# Mutating a nanobody against a bacillibactin transport regulator

The target is a bacillibactin transport regulator from Eubacteriales, possibly just one domain of it. The site is largely helical, with hydrophobic side chains bordered by polar and charged ones.

Target sequence: MQITPAYLSSLFKKCRDQNISNFITDVRIDAACQLLKNTALSLKIISTQVGYSNQYYFSACFKKKTGMTPSAYREQLS

Starting nanobody (VHH): QVQLVETGGGLVQPGGSLRLSCTASGFTFSIFGMTWYRQAPGKQRELVAVISSDGSRTNYTDSVRGRFTISRDNTKNMVYLQMNSLKPEDTAVYYCNVIANSSWGQGTQVTVSS

In silico complex, binder last:
């Protein structure tokens, strides 16, 4: 791929907005933690309610942000 | 169903201020973060601000940082956007949303014009 000025401009914009995208992910995971702690909802239902269409992807993102799987997180709290 | 009602838009001169309000219902408001987006004519909707569920953390896109303030009142199920030092490029329809929701309210028009 040849690097064009338009591509470079697009890349700089994405970098400037990356901080807020990480913040949104943190807020989604915070909601998931509250649901895991305070309800008996299944992981499938929790993942949907916090904005993930794929439970596997939700679990991967959750583990990346918290250091453990959603099920492990819930087990440690109960 | 998630329902979102935005109010507080209007016509204002450059340098002016507006406060937008959003009433949210159909979900447990205090668990979820809230967002403001805006969409100018011919442009894609863009994220403006985000606030955590308890209101303790906020973040902004660079073009509004220092001028806009997002806040929320969990007792009234409301989120707000205080917009100061408005510029013509802030002209857009403004939408609130809950994180995870793909449906939108009607929005509120903000027009900054001399």
């Amino acid at each position: 791929m040849q690097i064009t000025p338009a591509y470079l401009s697009s890349l700089f914009k994405k970098c400037r907005d990356q901080n807020i995208s990480n913040f949104i992910t943190d807020v989604r995971i915070d909601a998931a933690c509250q649901l895991l702690k305070n309800t008996a909802l299944s992981l499938k239902i929790i993942s949907t309610q916090v904005g993930y269409s794929n439970q596997y992807y939700f679990s991967a993102c959750f583990k990346k942000k918290t250091g453990m799987t959603p099920s492990a997180y819930r087990e440690q709290l109960s | 169903q998630v329902q979102l009602v935005e109010t507080g838009g209007g016509l204002v001169q450059p340098g002016g201020s507006l406060r937008l309000s959003c009433t949210a219902s159909g979900f447990t408001f205090s668990i979820f973060g809230m967002t403001w987006y805006r969409q100018a004519p011919g442009k894609q909707r863009e994220l403006v601000a985000v606030i955590s569920s308890d209101g303790s953390r906020t973040n902004y896109t660079d073009s509004v940082r220092g001028r806009f303030t997002i806040s929320r009142d969990n007792t009234k199920n409301m989120v707000y956007l205080q917009m100061n030092s408005l510029k013509p490029e802030d002209t857009a329809v403004y939408y609130c949303n809950v994180i995870a929701n793909s449906s939108w309210g009607q929005g509120t028009q903000v027009t900054v014009s001399s």

Numbering runs sequentially along each chain rather than following an antibody scheme. All structures here are predictions, and every effect on binding is computed from them rather than measured. Each mutant is built on the template, the best design so far, which at first is the starting nanobody.

## 1. G33V

Gly33, in the binder's CDR1, only grazes target Val27. With valine here, the predicted effect is strongly negative. No reliable binding pose emerges, so new contacts cannot be assigned. There may be no room for a side chain, or the loop may need glycine's backbone freedom.

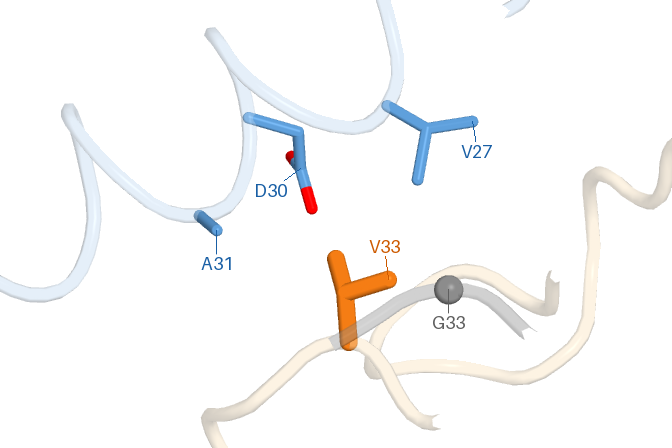
G33V beside target Val27, Asp30 and Ala31, with the old residue gray, the new one orange and target residues blue. These views use one predicted model apiece and draw its polar contacts as dashes; the discussion ignores those that don't recur across predictions.

## 2. F32L/S52E

Phe32 in CDR1 rests against target Ala31, while Ser52 in CDR2 brushes target Phe23 and Val27. The mutant ranks far lower than the template, and its placement is uncertain. Losing the aromatic ring could be responsible, as could putting a carboxylate beside two hydrophobic residues.

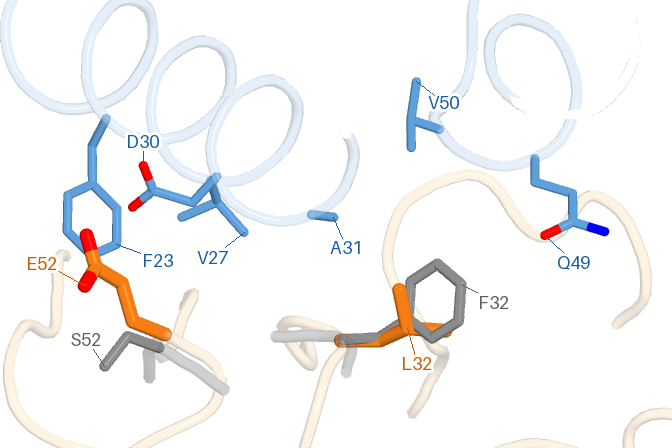
F32L/S52E with target Phe23, Val27, Asp30, Ala31, Gln49 and Val50.

## 3. I51P/N59Y

Both positions lie in CDR2, where Ile51 just reaches target Phe23 and Asn59 lies against target Ile20 and Phe23. The pair has a strongly negative predicted effect and gives no dependable complex. Proline removes a backbone hydrogen-bond donor and may distort the strand, though the bulky tyrosine could also contribute.

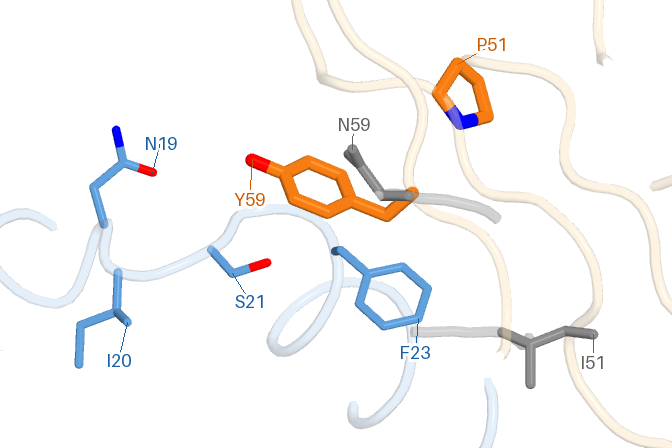
I51P/N59Y with target Asn19, Ile20, Ser21 and Phe23.

## 4. F32P/T58H

This mutant replaces the CDR1 ring that sits on target Ala31, together with CDR2 Thr58, which skims target Phe23. It ranks far lower and finds no convincing pose. Proline, which both removes the ring and constrains the loop, is a plausible cause, but its effect is not separated from the histidine's.

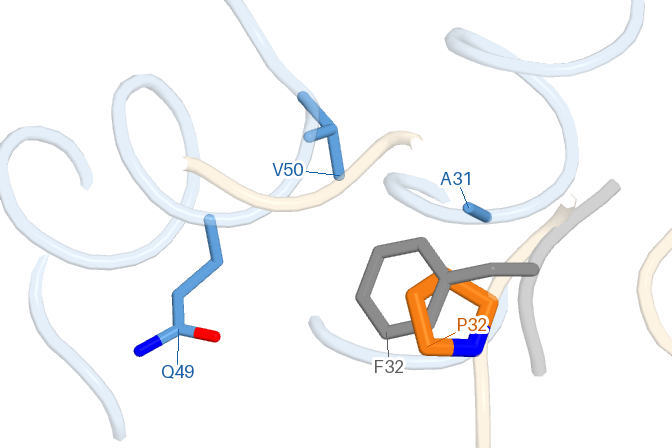
F32P near target Ala31, Gln49 and Val50.

## 5. S52L/I99W

CDR2 Ser52 has only marginal contact with target Phe23 and Val27, whereas Ile99 in CDR3 packs against target Val27 and Arg28. The predicted effect is negative. The new geometry is unresolved, but both side chains grow, and either might hold the nanobody off the helix.

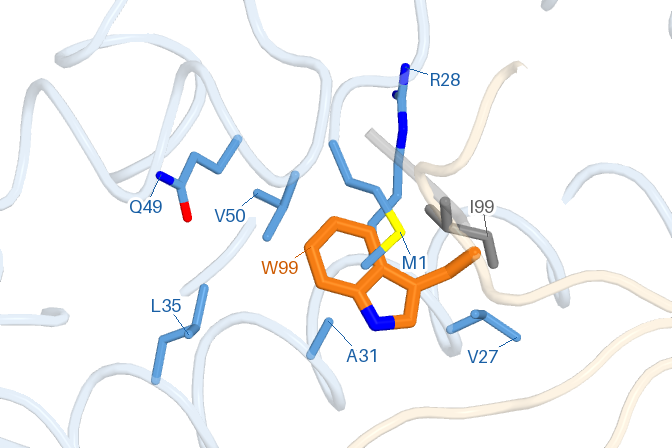
I99W among target residues including Val27, Arg28, Ala31 and Leu35.

## 6. R57I

Arg57 in CDR2 leans on target Phe23 and forms a salt bridge with target Asp30. Isoleucine ranks far lower, with no trustworthy pose. Arginine offers a long aliphatic stem and a charged tip, which probably suits a spot where an aromatic ring adjoins acidic residues. Isoleucine has neither the reach nor the charge.

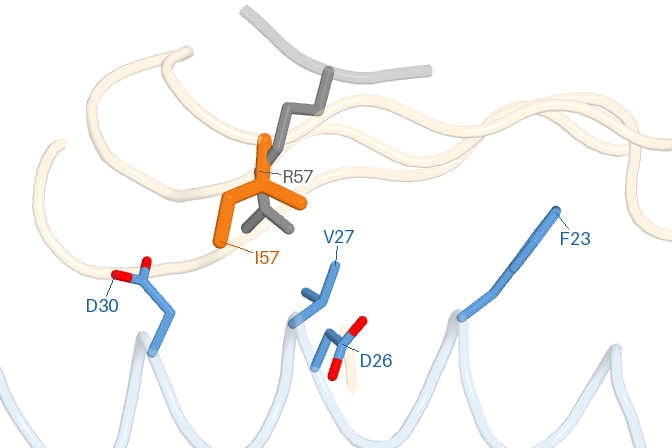
R57I with target Phe23, Asp26, Val27 and Asp30.

## 7. R57K/T58I

Here lysine replaces the CDR2 arginine that meets target Phe23 and Asp30, and isoleucine replaces Thr58, at the fringe of the same ring. The mutant ranks lower, and its contacts cannot be read reliably. Keeping the positive charge is not enough in this pair: arginine's shape may matter, or Ile58 may carry its own cost.

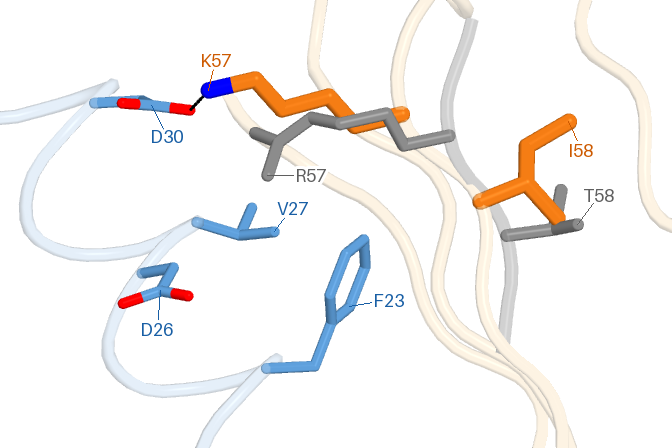
R57K/T58I beside target Phe23, Asp26, Val27 and Asp30.

## 8. V50L/R57I

The binder's Val50 and Arg57, both in CDR2, press on target Phe23, and the arginine also pairs with target Asp30. Together the mutations have a strongly negative predicted effect, leaving the pose undefined. R57I alone is already very costly, so little can be inferred about the leucine.

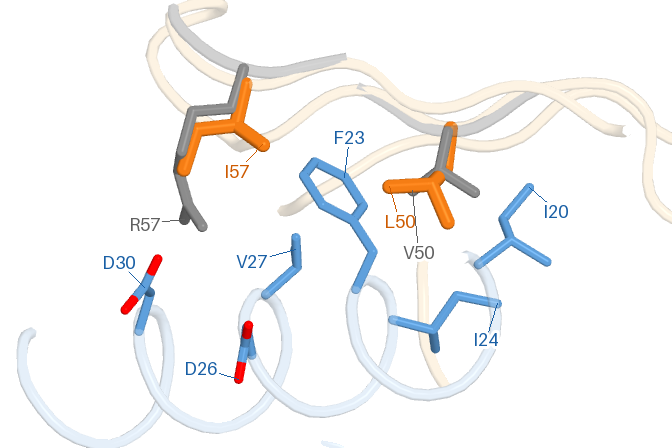
V50L/R57I laid onto the template's pose, with target Ile20, Phe23, Ile24, Asp26, Val27 and Asp30.

## 9. V50F/I99E

Binder Val50 in CDR2 contacts target Phe23, and Ile99 in CDR3 contacts target Val27 and Arg28. This combination falls far below the template. No credible pose shows whether the glutamate could pair with target Arg28. Burying its charge against hydrophobic surface may be costly, and the new phenylalanine may crowd the target's ring.

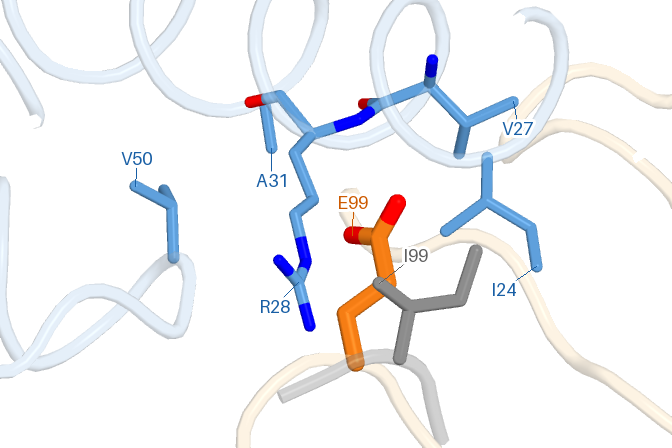
I99E superimposed on the template's pose, with target Ile24, Val27, Arg28, Ala31 and Val50.

## 10. I31L/S102D

Ile31 in CDR1 sits against target Gln34 and Leu35, while Ser102 in CDR3 has no consistent contact with the target. The predicted effect is strongly negative, and the docking is uncertain. Either the altered shape in CDR1 or the added charge in CDR3 could be the cause.

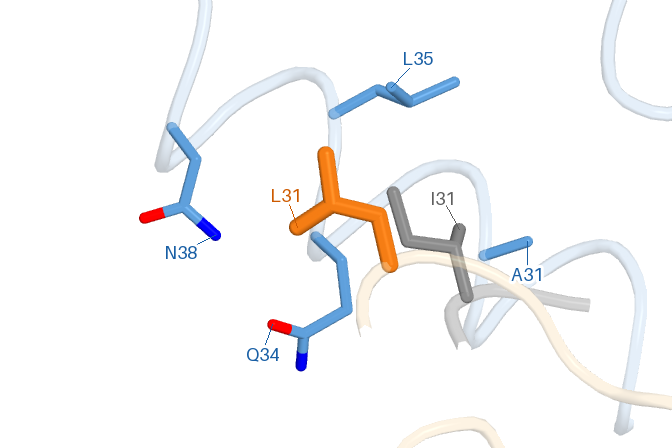
I31L near target Ala31, Gln34, Leu35 and Asn38.

## 11. I31L

Now leucine alone replaces Ile31, the CDR1 contact with target Gln34 and Leu35. This mutant also ranks far lower and lacks a settled pose, so the previous loss does not require S102D. Leucine has the same volume as isoleucine and may simply fit this patch less well, although the contacts do not explain so large a drop.

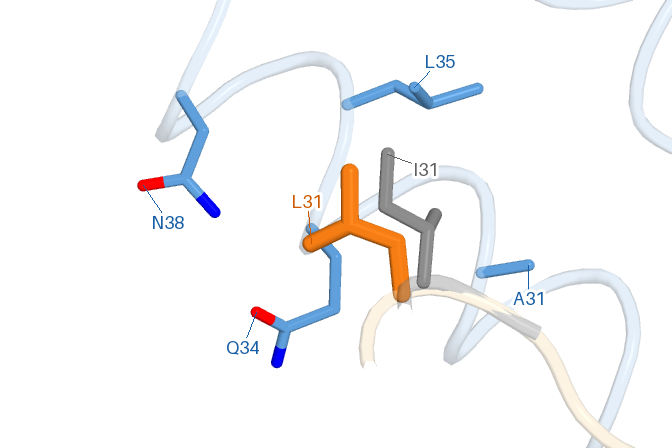
The single mutation I31L with target Ala31, Gln34, Leu35 and Asn38.

## 12. A100L

Ala100 in CDR3 lies against the target's Val50. Enlarging it to leucine has a negative predicted effect. There is no secure pose to inspect, but the loop probably runs too close to the target to accommodate three more carbons.

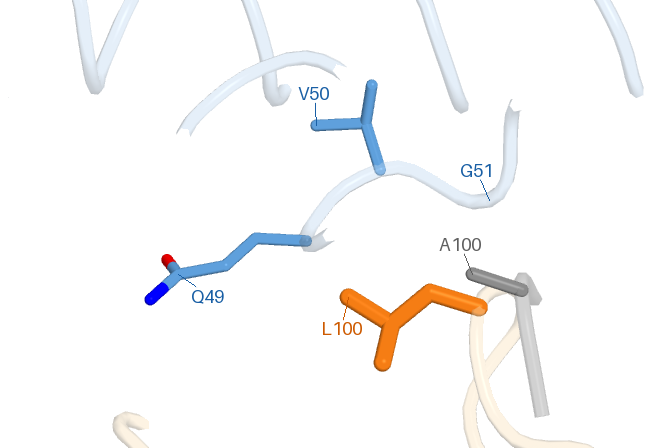
A100L beside target Gln49, Val50 and Gly51.

## 13. N59D/I99L

CDR2 Asn59 meets target Ile20 and Phe23, and CDR3 Ile99 meets target Val27 and Arg28. The double mutant ranks far lower and cannot be placed with confidence. Both mutations roughly preserve size, which points to the new charge beside hydrophobic residues, the shifted branching at binder position 99, or both.

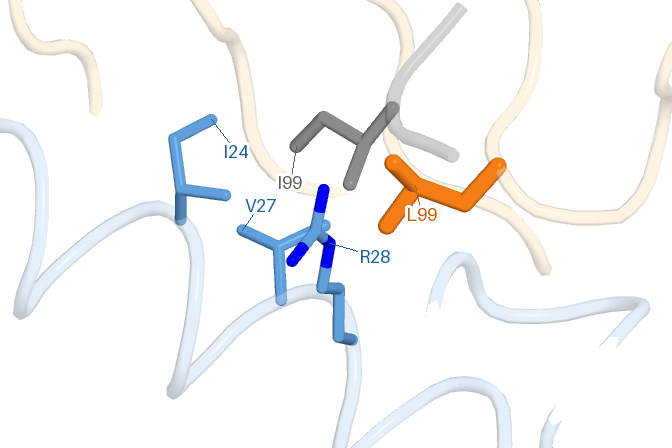
I99L with target Ile24, Val27 and Arg28.

## 14. F32I

Phe32, the CDR1 residue covering target Ala31, becomes isoleucine. The predicted effect is negative, with no clear binding mode. This single mutation suggests that hydrophobicity alone is insufficient here, and that a broad ring covers the small alanine better. The losses in the pairs containing F32L and F32P are consistent with that.

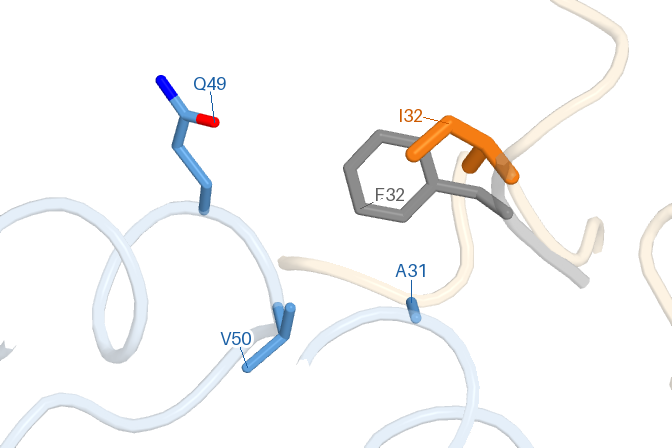
F32I near target Ala31, Gln49 and Val50.

## 15. I31V/G33E

Within CDR1, Ile31 rests on target Gln34 and Leu35, and Gly33 lightly touches target Val27. The mutant ranks far lower and gives no reliable pose, so the starting nanobody remains the template. Valine offers less surface for packing, while glutamate puts bulk and charge where G33V was already unfavorable. Either could account for the loss.

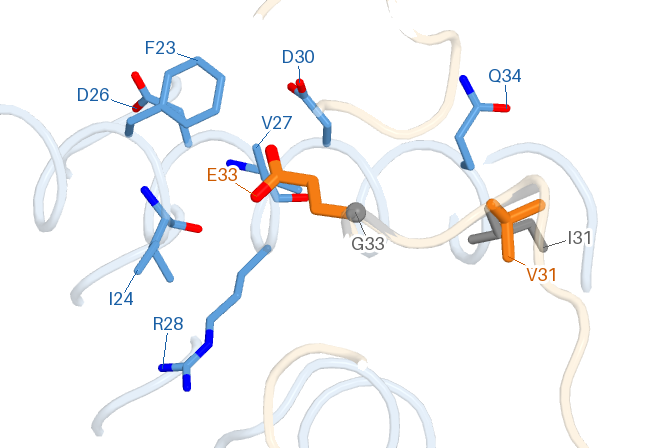
I31V/G33E laid onto the template's pose, with target residues including Val27, Arg28, Asp30 and Gln34.

## 16. I31W

Tryptophan takes the place of Ile31, which contacts target Gln34 and Leu35 from CDR1. The predicted effect is positive, and I31W is carried forward into the template.

Trp31 keeps both contacts and extends to target Asn38 and Thr39, where the helix gives way to a loop. Binder Phe32 also picks up target Leu35. The wide indole probably helps by covering surface that the smaller aliphatic residues cannot reach. Binder Arg57 loses its salt bridge to target Asp30, so that particular pairing appears dispensable.

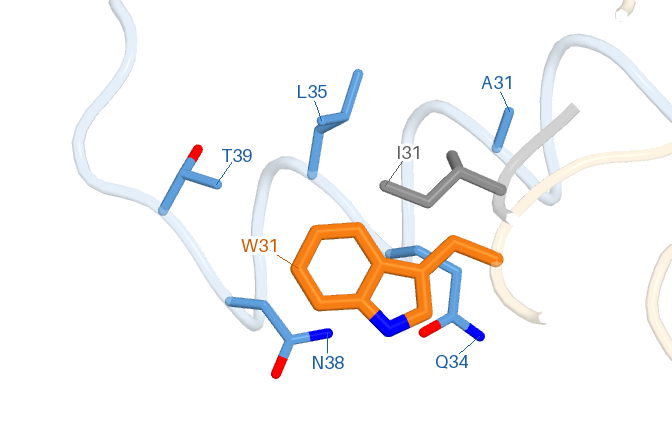
I31W with target Ala31, Gln34, Leu35, Asn38 and Thr39.

## 17. I99V/A100G

In CDR3 of the Trp31 template, Ile99 lies on target Val27 and Arg28, and Ala100 on target Val50. With each shortened by one carbon, the mutant ranks far higher, and both mutations join the template.

Val99 retains the same two partners, while Gly100 just skims target Thr48, Gln49, Val50 and Gly51. No added packing explains the gain. A slimmer, more flexible loop may let the whole nanobody seat more comfortably, which would fit the loss with A100L, but neither mutation can be credited alone.

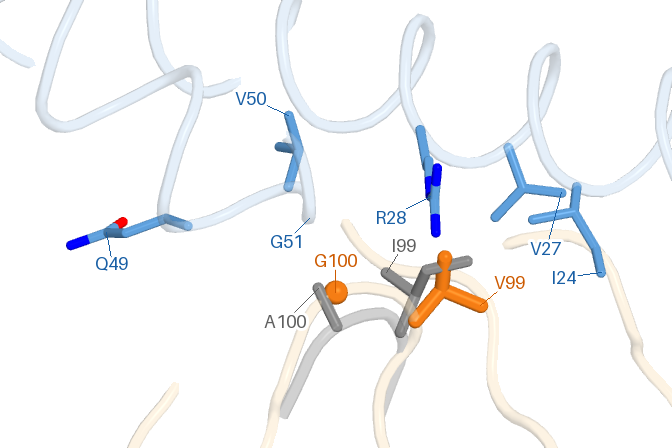
I99V/A100G with target Ile24, Val27, Arg28, Gln49, Val50 and Gly51.

## 18. T58F/N59M

In CDR2 of the I31W/I99V/A100G template, Thr58 grazes target Phe23 and Asn59 sits against target Ile20 and Phe23. The pair has a positive predicted effect, and both mutations are kept.

Phe58 still makes only glancing contact with target Phe23, whereas Met59 holds the asparagine's contacts and adds target Asn19. A flexible, nonpolar side chain plausibly suits this hydrophobic patch better than an amide does, though a contribution from Phe58 cannot be excluded.

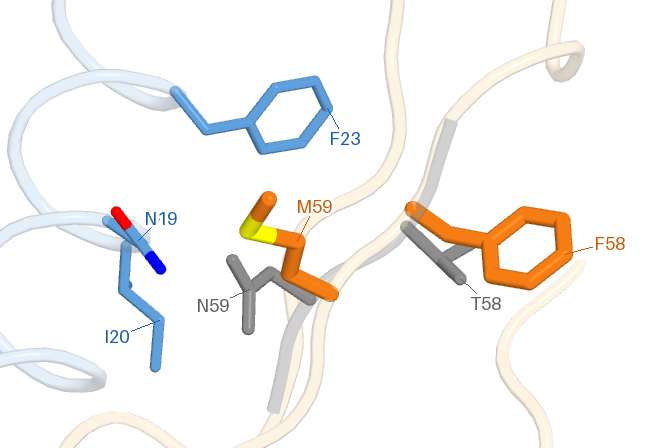
T58F/N59M beside target Asn19, Ile20 and Phe23.

## What the target wants from a binder

The best design is I31W/T58F/N59M/I99V/A100G. It ranks far higher than the start, and its interface is predicted with confidence.

Final sequence: QVQLVETGGGLVQPGGSLRLSCTASGFTFSWFGMTWYRQAPGKQRELVAVISSDGSRFMYTDSVRGRFTISRDNTKNMVYLQMNSLKPEDTAVYYCNVVGNSSWGQGTQVTVSS

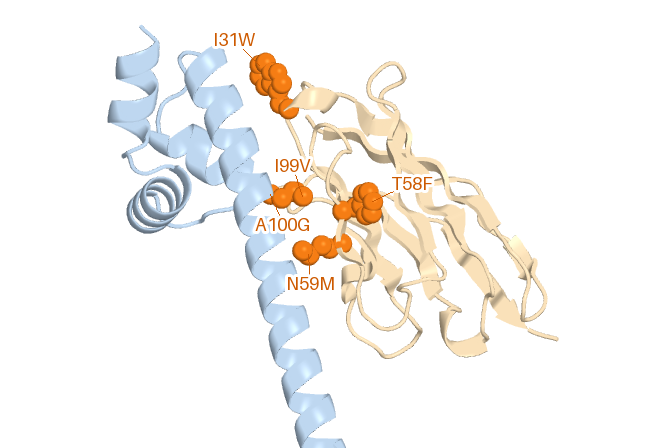
The whole final complex, with the target pale blue, the binder pale orange and side chains that differ from the start as orange spheres.

The predictions favor a binder that covers the target's hydrophobic stretch from Ile20 to Leu35 with side chains matched to the space available. In CDR1, that means aromatics: Trp31 over target Gln34, Leu35, Asn38 and Thr39, and Phe32 over target Ala31 and Leu35, followed by glycine at position 33.

CDR2 gathers around target Phe23 with Val50, Ser52, Arg57 and Met59. The compact valine also reaches target Ile24, and the long, nonpolar methionine, introduced together with Phe58, reaches target Asn19 and Ile20. In CDR3, the favored pair is small: Val99 against target Val27 and Arg28, then Gly100.

Complementary charges accompany this packing. In the final model, binder Arg57 forms a salt bridge with target Asp26, and framework Asp62 forms one with target Arg16. Binder Arg65 lies near that same arginine and may repel it, but neither framework position was tested.

The predictions disfavor leucine at binder position 31, isoleucine at 32 or 57, and added bulk at 33 or 100. Prolines at 32 or 51 and acidic residues facing the hydrophobic stretch also look worth avoiding, though that evidence comes only from double mutants.